# Fitting a minibinder to a charged helix-turn-helix surface

How does a small protein grip a surface crowded with charge? Charged side chains are comfortable in water, and burying them costs energy unless they find suitable partners. Our target, a helix-turn-helix domain protein from Pseudofrankia, poses this problem with a largely helical site where arginines, a lysine and glutamates lie alongside a tyrosine.

Target sequence: MAANRTSTSVRTPLPHELREERRQAGRTQREVADEMDWSESKIYRIEKGEVGISTTDLKALLSYYRVTDEDRISYLIRMRRAGREAGPPGS

Starting minibinder, 79 residues: PSARTRRIVAGTLDSTENMGFIRASEKPRYVGFLTALAEYLLNGGTDAAGFIEEHKSRVPELPDEAFDFIQINVEDYVQ

A model of the two together, with the target as the first chain:
């Protein structure tokens, strides 16, 4: 089903979804860094997929973005776990 | 420029410095460029990347990642 996945990345990772949630919440990366007590480099690299995010931090971030839909939250947590497991061969 | 434009420019410069893309002493060299970009977007411009490509030769050279970061920041402030 490669053609169906061109506009919907098979490896659409949590980083892309987090950038979209931040933009929908109307927050800058600097504001997120201040709230989370992170460097601006950290939020930038999380959204680029270069640095991972813990489940605890993910939940805090979604709370800050006012994401309250439990199905959406659970989906994003599962996406985080899938991204971590997809790295090694044979996962 | 408006107070909103000045806030966007100052915030973007601070963030770009915090990322290590520019030194504090270099900030004045980018003010005109960032002001024009912010005003383009505030006035309904929809092609920030094209604006940056067209105008980036007017400022000291930066890696492409730095201009991508600048685009993200200005767009976020304008939103």
């Amino acid at each position: 089903m490669a053609a169906n996945r061109t506009s919907t990345s098979v490896r659409t990772p949590l980083p892309h979804e987090l950038r979209e949630e931040r933009r929908q919440a109307g927050r800058t990366q600097r504001e997120v860094a201040d709230e989370m007590d992170w460097s601006e480099s950290k939020i930038y690299r999380i959204e680029k997929g270069e640095v991972g995010i813990s489940t605890t931090d993910l939940k805090a971030l979604l709370s800050y973005y006012r994401v309250t839909d439990e199905d959406r939250i659970s989906y994003l947590i599962r996406m985080r776990r899938a991204g971590r497991e997809a790295g090694p061969p044979g996962s | 420029p408006s107070a909103r434009t000045r806030r966007i420019v100052a915030g973007t410069l601070d963030s770009t410095e915090n990322m290590g893309f520019i030194r504090a002493s270099e900030k004045p060299r980018y003010v005109g460029f960032l002001t024009a970009l912010a005003e383009y977007l505030l006035n309904g411009g929809t092609d920030a990347a094209g604006f940056i490509e067209e105008h980036k030769s007017r400022v000291p050279e930066l890696p492409d990642e730095a201009f991508d970061f600048i685009q993200i920041n200005v767009e976020d402030y304008v939103q």

Nothing here is measured: every structure and outcome is a computed prediction.

From the binder's helix 1, Asp14 pairs with target Arg30, Ser15 and Asn18 hydrogen-bond to target Glu40, and Met19 rests against target Glu40, Ser41 and Tyr44. The binder's helix 4 meets Tyr44 and several target arginines. Each candidate carries mutations made to the incumbent, the best binder so far.

## Candidate 1: Lys15, Tyr73 and Asn77

The binder takes lysine in place of Ser15, tyrosine in place of Asn73 and asparagine in place of Tyr77. Ser15 bonds to target Glu40, while on helix 4, Asn73 grazes target Gln29 and Tyr77 leans on target Thr28.

The complex is predicted to be far less tight than the incumbent's. No reliable binding arrangement emerges, and the blame cannot be divided among the mutations.

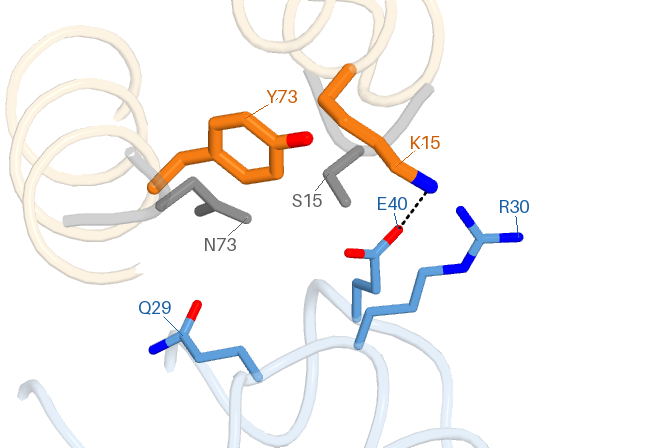
Lysine in place of Ser15 and tyrosine in place of Asn73 (old side chains gray, new orange), with target Gln29, Arg30 and Glu40 (blue). Throughout, dashed lines are the polar contacts of just the one model drawn; a bond that most other predictions lack is treated as absent in the text.

## Candidate 2: Glu14

Glutamate in place of Asp14 lengthens the helix 1 side chain that forms a salt bridge with target Arg30.

In the prediction, this renders the binder far stickier, and it becomes the incumbent. Glu14 keeps the bridge and also lies against Arg30, while binder Asp68 gains a hydrogen bond to target Tyr44 and a salt bridge to target Lys48. The extra methylene may let the charges pair while helix 4 settles more favorably.

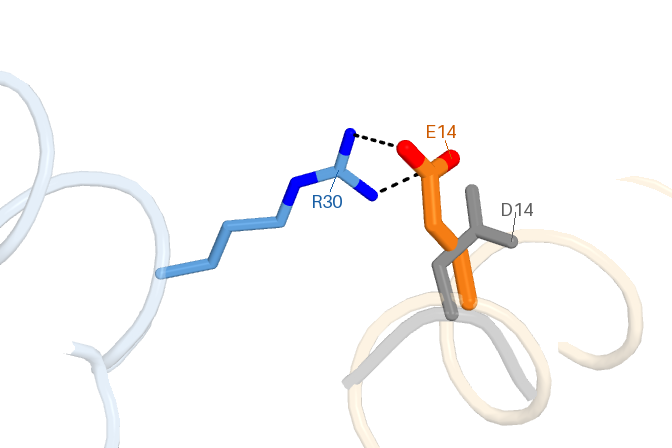
Glutamate in place of Asp14, with target Arg30.

## Candidate 3: Tyr14, His15 and Val65

Here we have tyrosine in place of Glu14, histidine in place of Ser15 and valine in place of Glu65. Glu14 and Ser15 engage target Arg30 and Glu40, respectively. Glu65, on helix 4, touches target Tyr44 and pairs with target Arg45, close to the like charge of target Glu50.

This binder is predicted to underperform the incumbent badly, and its placement is uncertain. Losing several polar pairings together is a plausible cause.

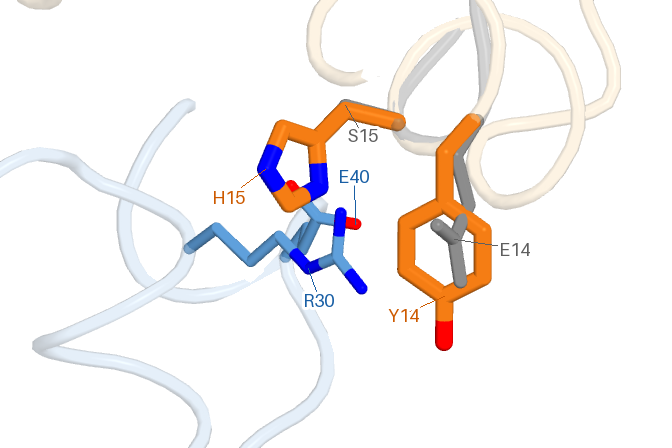
Tyrosine in place of Glu14 and histidine in place of Ser15, laid onto the incumbent's pose, with target Arg30 and Glu40.

## Candidate 4: Leu11, Asp65 and Tyr69

This candidate has leucine in place of Gly11, aspartate in place of Glu65 and tyrosine in place of Phe69. Gly11, on helix 1, brushes target Arg30. Both helix 4 residues contact target Tyr44, and Glu65 also bridges to target Arg45.

There is reason to expect weaker binding. Leu11 finds no lasting partner. Asp65 hydrogen-bonds to Tyr44 and trades Arg45 for target Lys48, while Tyr69 adds a hydrogen bond to target Glu40. These contacts do not explain the decline, but they show that added hydrogen bonds guarantee nothing.

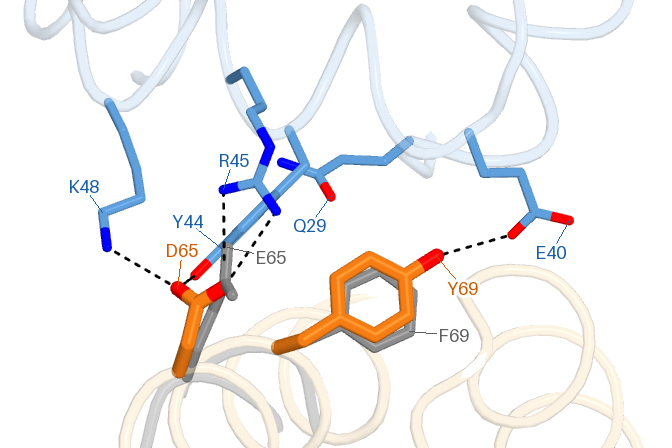
Aspartate in place of Glu65 and tyrosine in place of Phe69, with target Glu40, Tyr44, Arg45 and Lys48.

## Candidate 5: Leu65

Leucine in place of Glu65 puts a hydrocarbon where an acid meets target Tyr44 and Arg45, near target Glu50.

The modelled complex is much less tight than the incumbent's and has no dependable geometry. The carboxylate's attraction to nearby basic residues probably outweighs any repulsion from Glu50. Consistent with this, the aspartate candidate keeps a defined pose and the valine candidate does not.

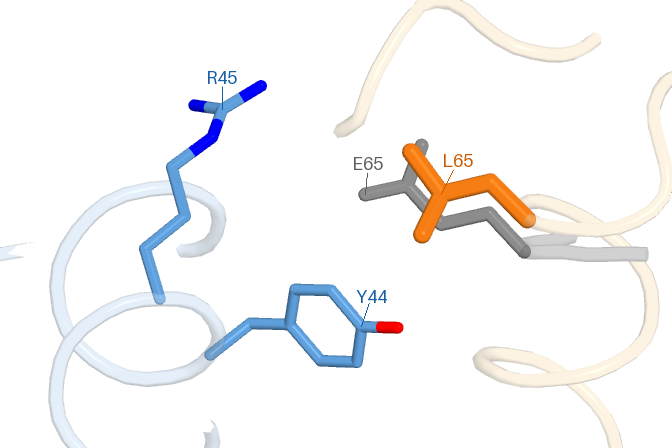
Leucine in place of Glu65, with target Tyr44 and Arg45.

## Candidate 6: Ile76

Isoleucine in place of Asp76 changes a helix 4 residue that pairs with target Arg22 and rests on target Thr28.

The mutation is computed to make the binder far less sticky, with no trustworthy docking. Isoleucine presumably leaves the arginine without a countercharge.

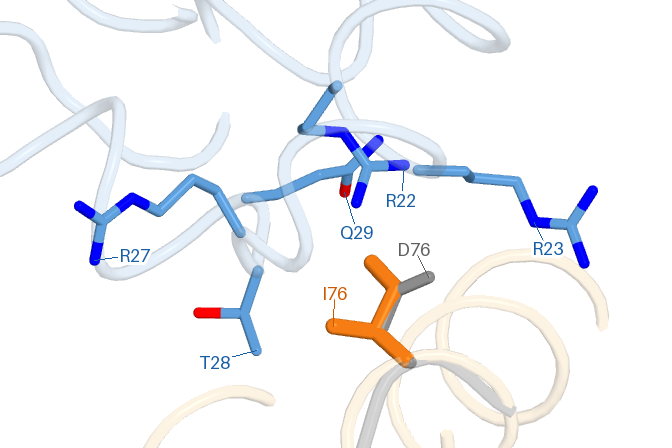
Isoleucine in place of Asp76, laid onto the incumbent's pose, with target Arg22, Arg23 and Thr28.

## Candidate 7: Lys11, Arg15 and Trp72

Next come lysine in place of Gly11, arginine in place of Ser15 and tryptophan in place of Ile72. Gly11 skims target Arg30, Ser15 bonds to target Glu40, and Ile72, on helix 4, nestles among target Arg19, Gln29 and Tyr44.

Predicted binding falls far short of the incumbent's, and the pose is unresolved. Positive charge near Arg30 or crowding by the larger side chains could be responsible.

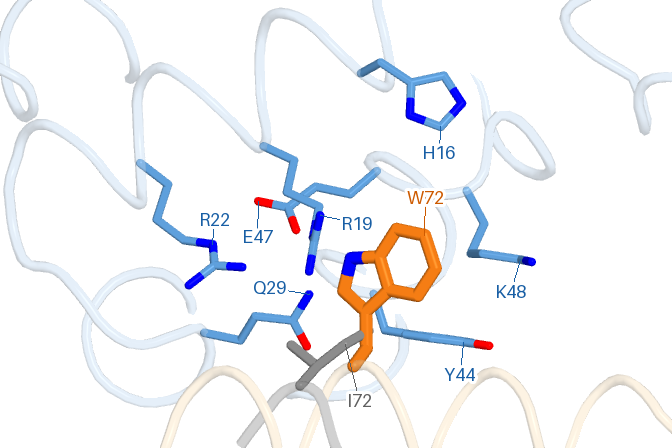
Tryptophan in place of Ile72, with target residues including Arg19, Gln29 and Tyr44.

## Candidate 8: Glu73

Glutamate in place of Asn73 adds a charge where helix 4 lightly touches target Gln29 and Glu40.

Binding is expected to be much weaker, and no clear interface forms. Repulsion from Glu40 is a reasonable inference, since even an arginine-rich surface has acidic spots.

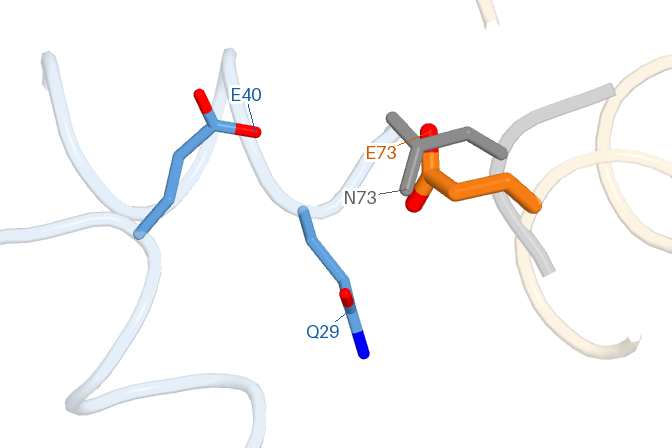
Glutamate in place of Asn73, with target Gln29 and Glu40.

## Candidate 9: Leu72, Gln75 and Phe79

The mutations are leucine in place of Ile72, glutamine in place of Glu75 and phenylalanine in place of Gln79. On helix 4, Ile72 contacts target Arg19, Gln29 and Tyr44, and Glu75 pairs with that same arginine. The terminal Gln79 hydrogen-bonds to the side chain and backbone of target Arg23.

The complex is predicted to hold far less tightly, in no definite orientation. Lost arginine partners or altered branching at position 72 may contribute.

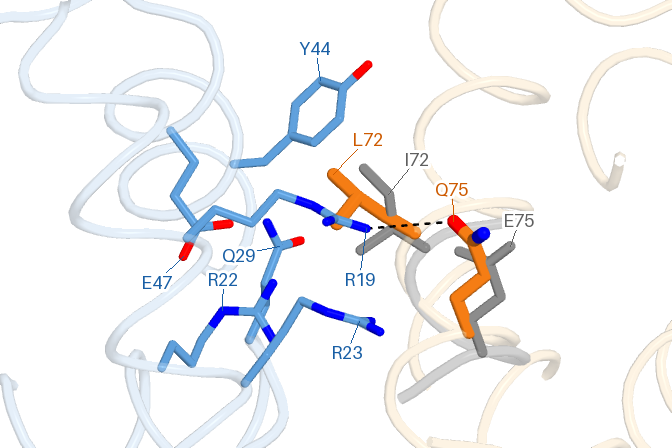
Leucine in place of Ile72 and glutamine in place of Glu75, with target Arg19, Arg23, Gln29 and Tyr44.

## Candidate 10: Glu11, Ser35 and Leu58

The binder receives glutamate in place of Gly11, serine in place of Thr35 and leucine in place of Arg58. Gly11 just reaches target Arg30, while Thr35 (helix 2) and Arg58 (helix 3) have no regular target partner.

Together they render the binder stickier in the prediction, and all three pass into the new incumbent. Glu11 forms a salt bridge with Arg30, and the others remain off the interface. That bridge is a tempting explanation, but no candidate isolates it.

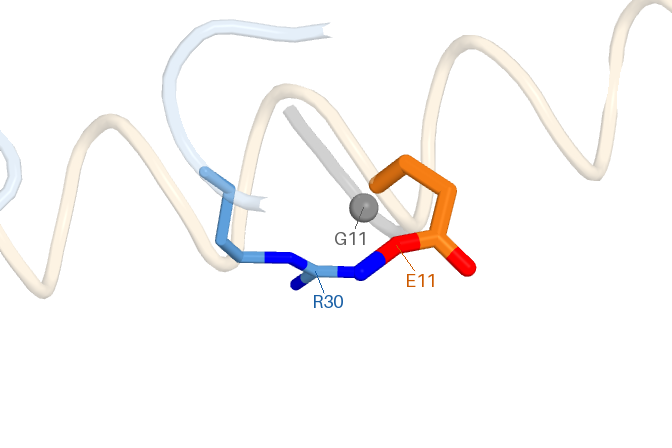
Glutamate in place of Gly11, with target Arg30.

## Candidate 11: Arg55

Arginine in place of His55 alters a helix 3 position with no sustained target contact.

This binder is computed to underperform the incumbent by a wide margin. Arg55 also stays clear of the target, so the contacts offer no explanation.

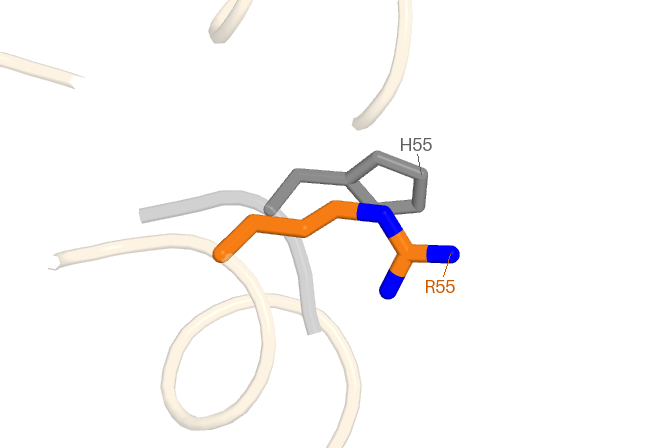
Arginine in place of His55, with no target residue close enough to draw.

## Candidate 12: Phe59

Phenylalanine in place of Val59 enlarges a binder loop residue that lacks a steady target partner.

We can expect binding of about the same strength, and the incumbent stays. The ring finds no partner on the target either, which probably accounts for the indifference.

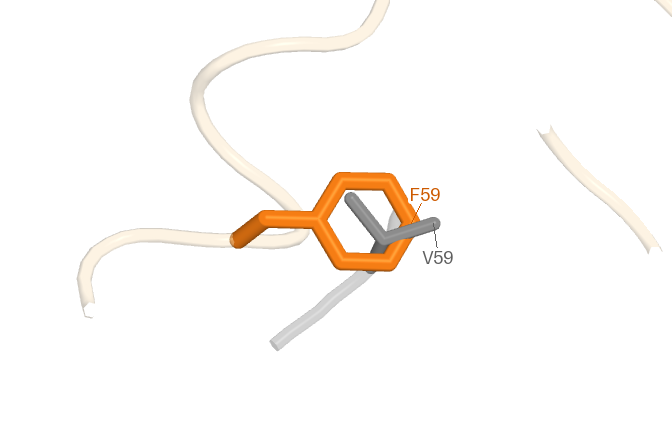
Phenylalanine in place of Val59, with no target residue nearby.

## Candidate 13: Arg77

Arginine in place of Tyr77 exchanges the helix 4 ring lying against target Thr28 for a flexible cation.

The modelled complex is tighter, making this the incumbent. Arg77 only grazes target Thr28 and Arg30. Elsewhere, binder Asn73 gains a hydrogen bond to target Gln29, and binder Glu11 loses its bridge to Arg30. A small repositioning may help, though arginine's own contacts do not explain the gain.

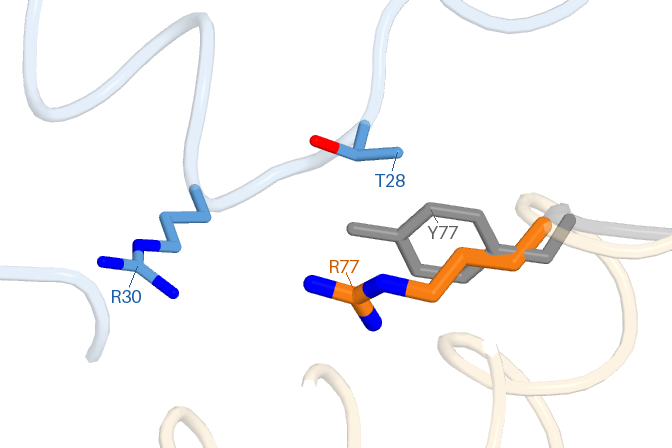
Arginine in place of Tyr77, with target Thr28 and Arg30.

## Candidate 14: Tyr68, His73 and Glu76

Helix 4 takes tyrosine in place of Asp68, histidine in place of Asn73 and glutamate in place of Asp76. Asp68 engages target Tyr44 and Lys48, Asn73 bonds to target Gln29, and Asp76 now bridges target Arg22 and Arg23.

The prediction is a far less sticky binder that cannot be placed reliably. All three side chains grow, perhaps disrupting closely spaced polar contacts.

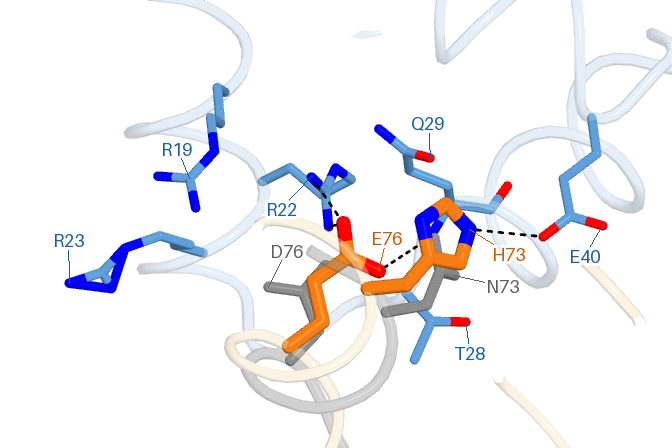
Histidine in place of Asn73 and glutamate in place of Asp76, with target Arg22, Arg23, Gln29 and Glu40.

## Candidate 15: Arg55 alongside Arg77

Arginine in place of His55 returns, now in a binder carrying Arg77. His55 still lies outside the interface.

This binder roughly matches the incumbent in predicted binding and is not kept. Arg55 again has no target partner, leaving the contrast with candidate 11 unexplained. An outcome in one background need not transfer to another.

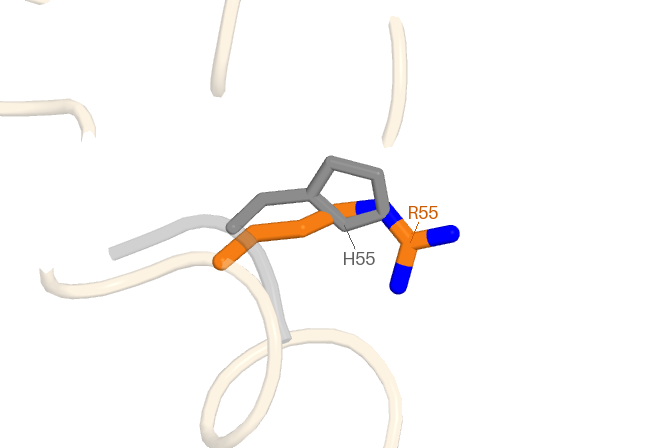
Arginine in place of His55, with no target residue within drawing range.

## Candidate 16: Tyr18, Glu72 and Leu77

Consider tyrosine in place of Asn18, glutamate in place of Ile72 and leucine in place of Arg77. Asn18 bonds to target Glu40, Ile72 sits against target Arg19 and Tyr44, and Arg77 brushes target Thr28 and Arg30.

There is reason to expect far weaker binding, with no convincing pose. Replacing a compact hydrogen-bond donor or charging a nonpolar contact could each be costly.

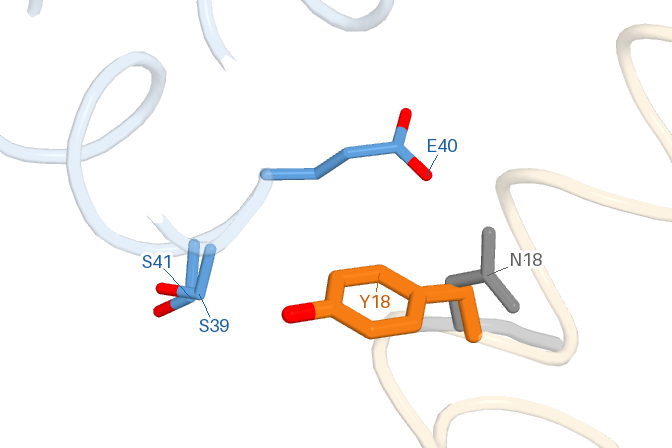
Tyrosine in place of Asn18, laid onto the incumbent's pose, with target Ser39, Glu40 and Ser41.

## What the target asks of a binder

The best design is candidate 13, which carries Glu11, Glu14, Ser35, Leu58 and Arg77. It is predicted to bind far better than the start, through a confidently modelled interface.

Final sequence: PSARTRRIVAETLESTENMGFIRASEKPRYVGFLSALAEYLLNGGTDAAGFIEEHKSLVPELPDEAFDFIQINVEDRVQ

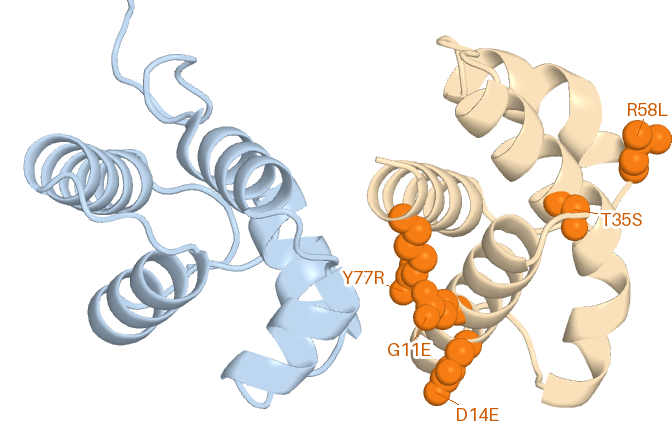
The final complex, with the target pale blue, the binder pale orange and side chains that differ from the start as orange spheres.

On the binder's helix 1, the predictions favor glutamate over aspartate at position 14, facing target Arg30. They retain compact hydrogen-bond donors at 15 and 18 for target Glu40, although these are only ever changed alongside other residues. Binder Met19 supplies packing and is untested.

On helix 4, they favor nonpolar Phe69 and Ile72 against target Tyr44, Asp68 for target Tyr44 and Lys48, neutral Asn73 for target Gln29, and Asp76 for target Arg22 and Arg23, with the terminal Gln79 also holding Arg23. They prefer arginine to tyrosine at 77, and glutamate to leucine at 65, even though Glu65's bridge to target Arg45 is absent from the final model.

The clearest things to avoid at the interface, each seen in a single mutation, are hydrocarbon side chains at 65 or 76 and an acid at 73. Bulky replacements at 15, 18 and 72 are suspect on weaker evidence. Throughout, the predictions favor matching each side chain to its immediate neighbors over matching the site's overall charge.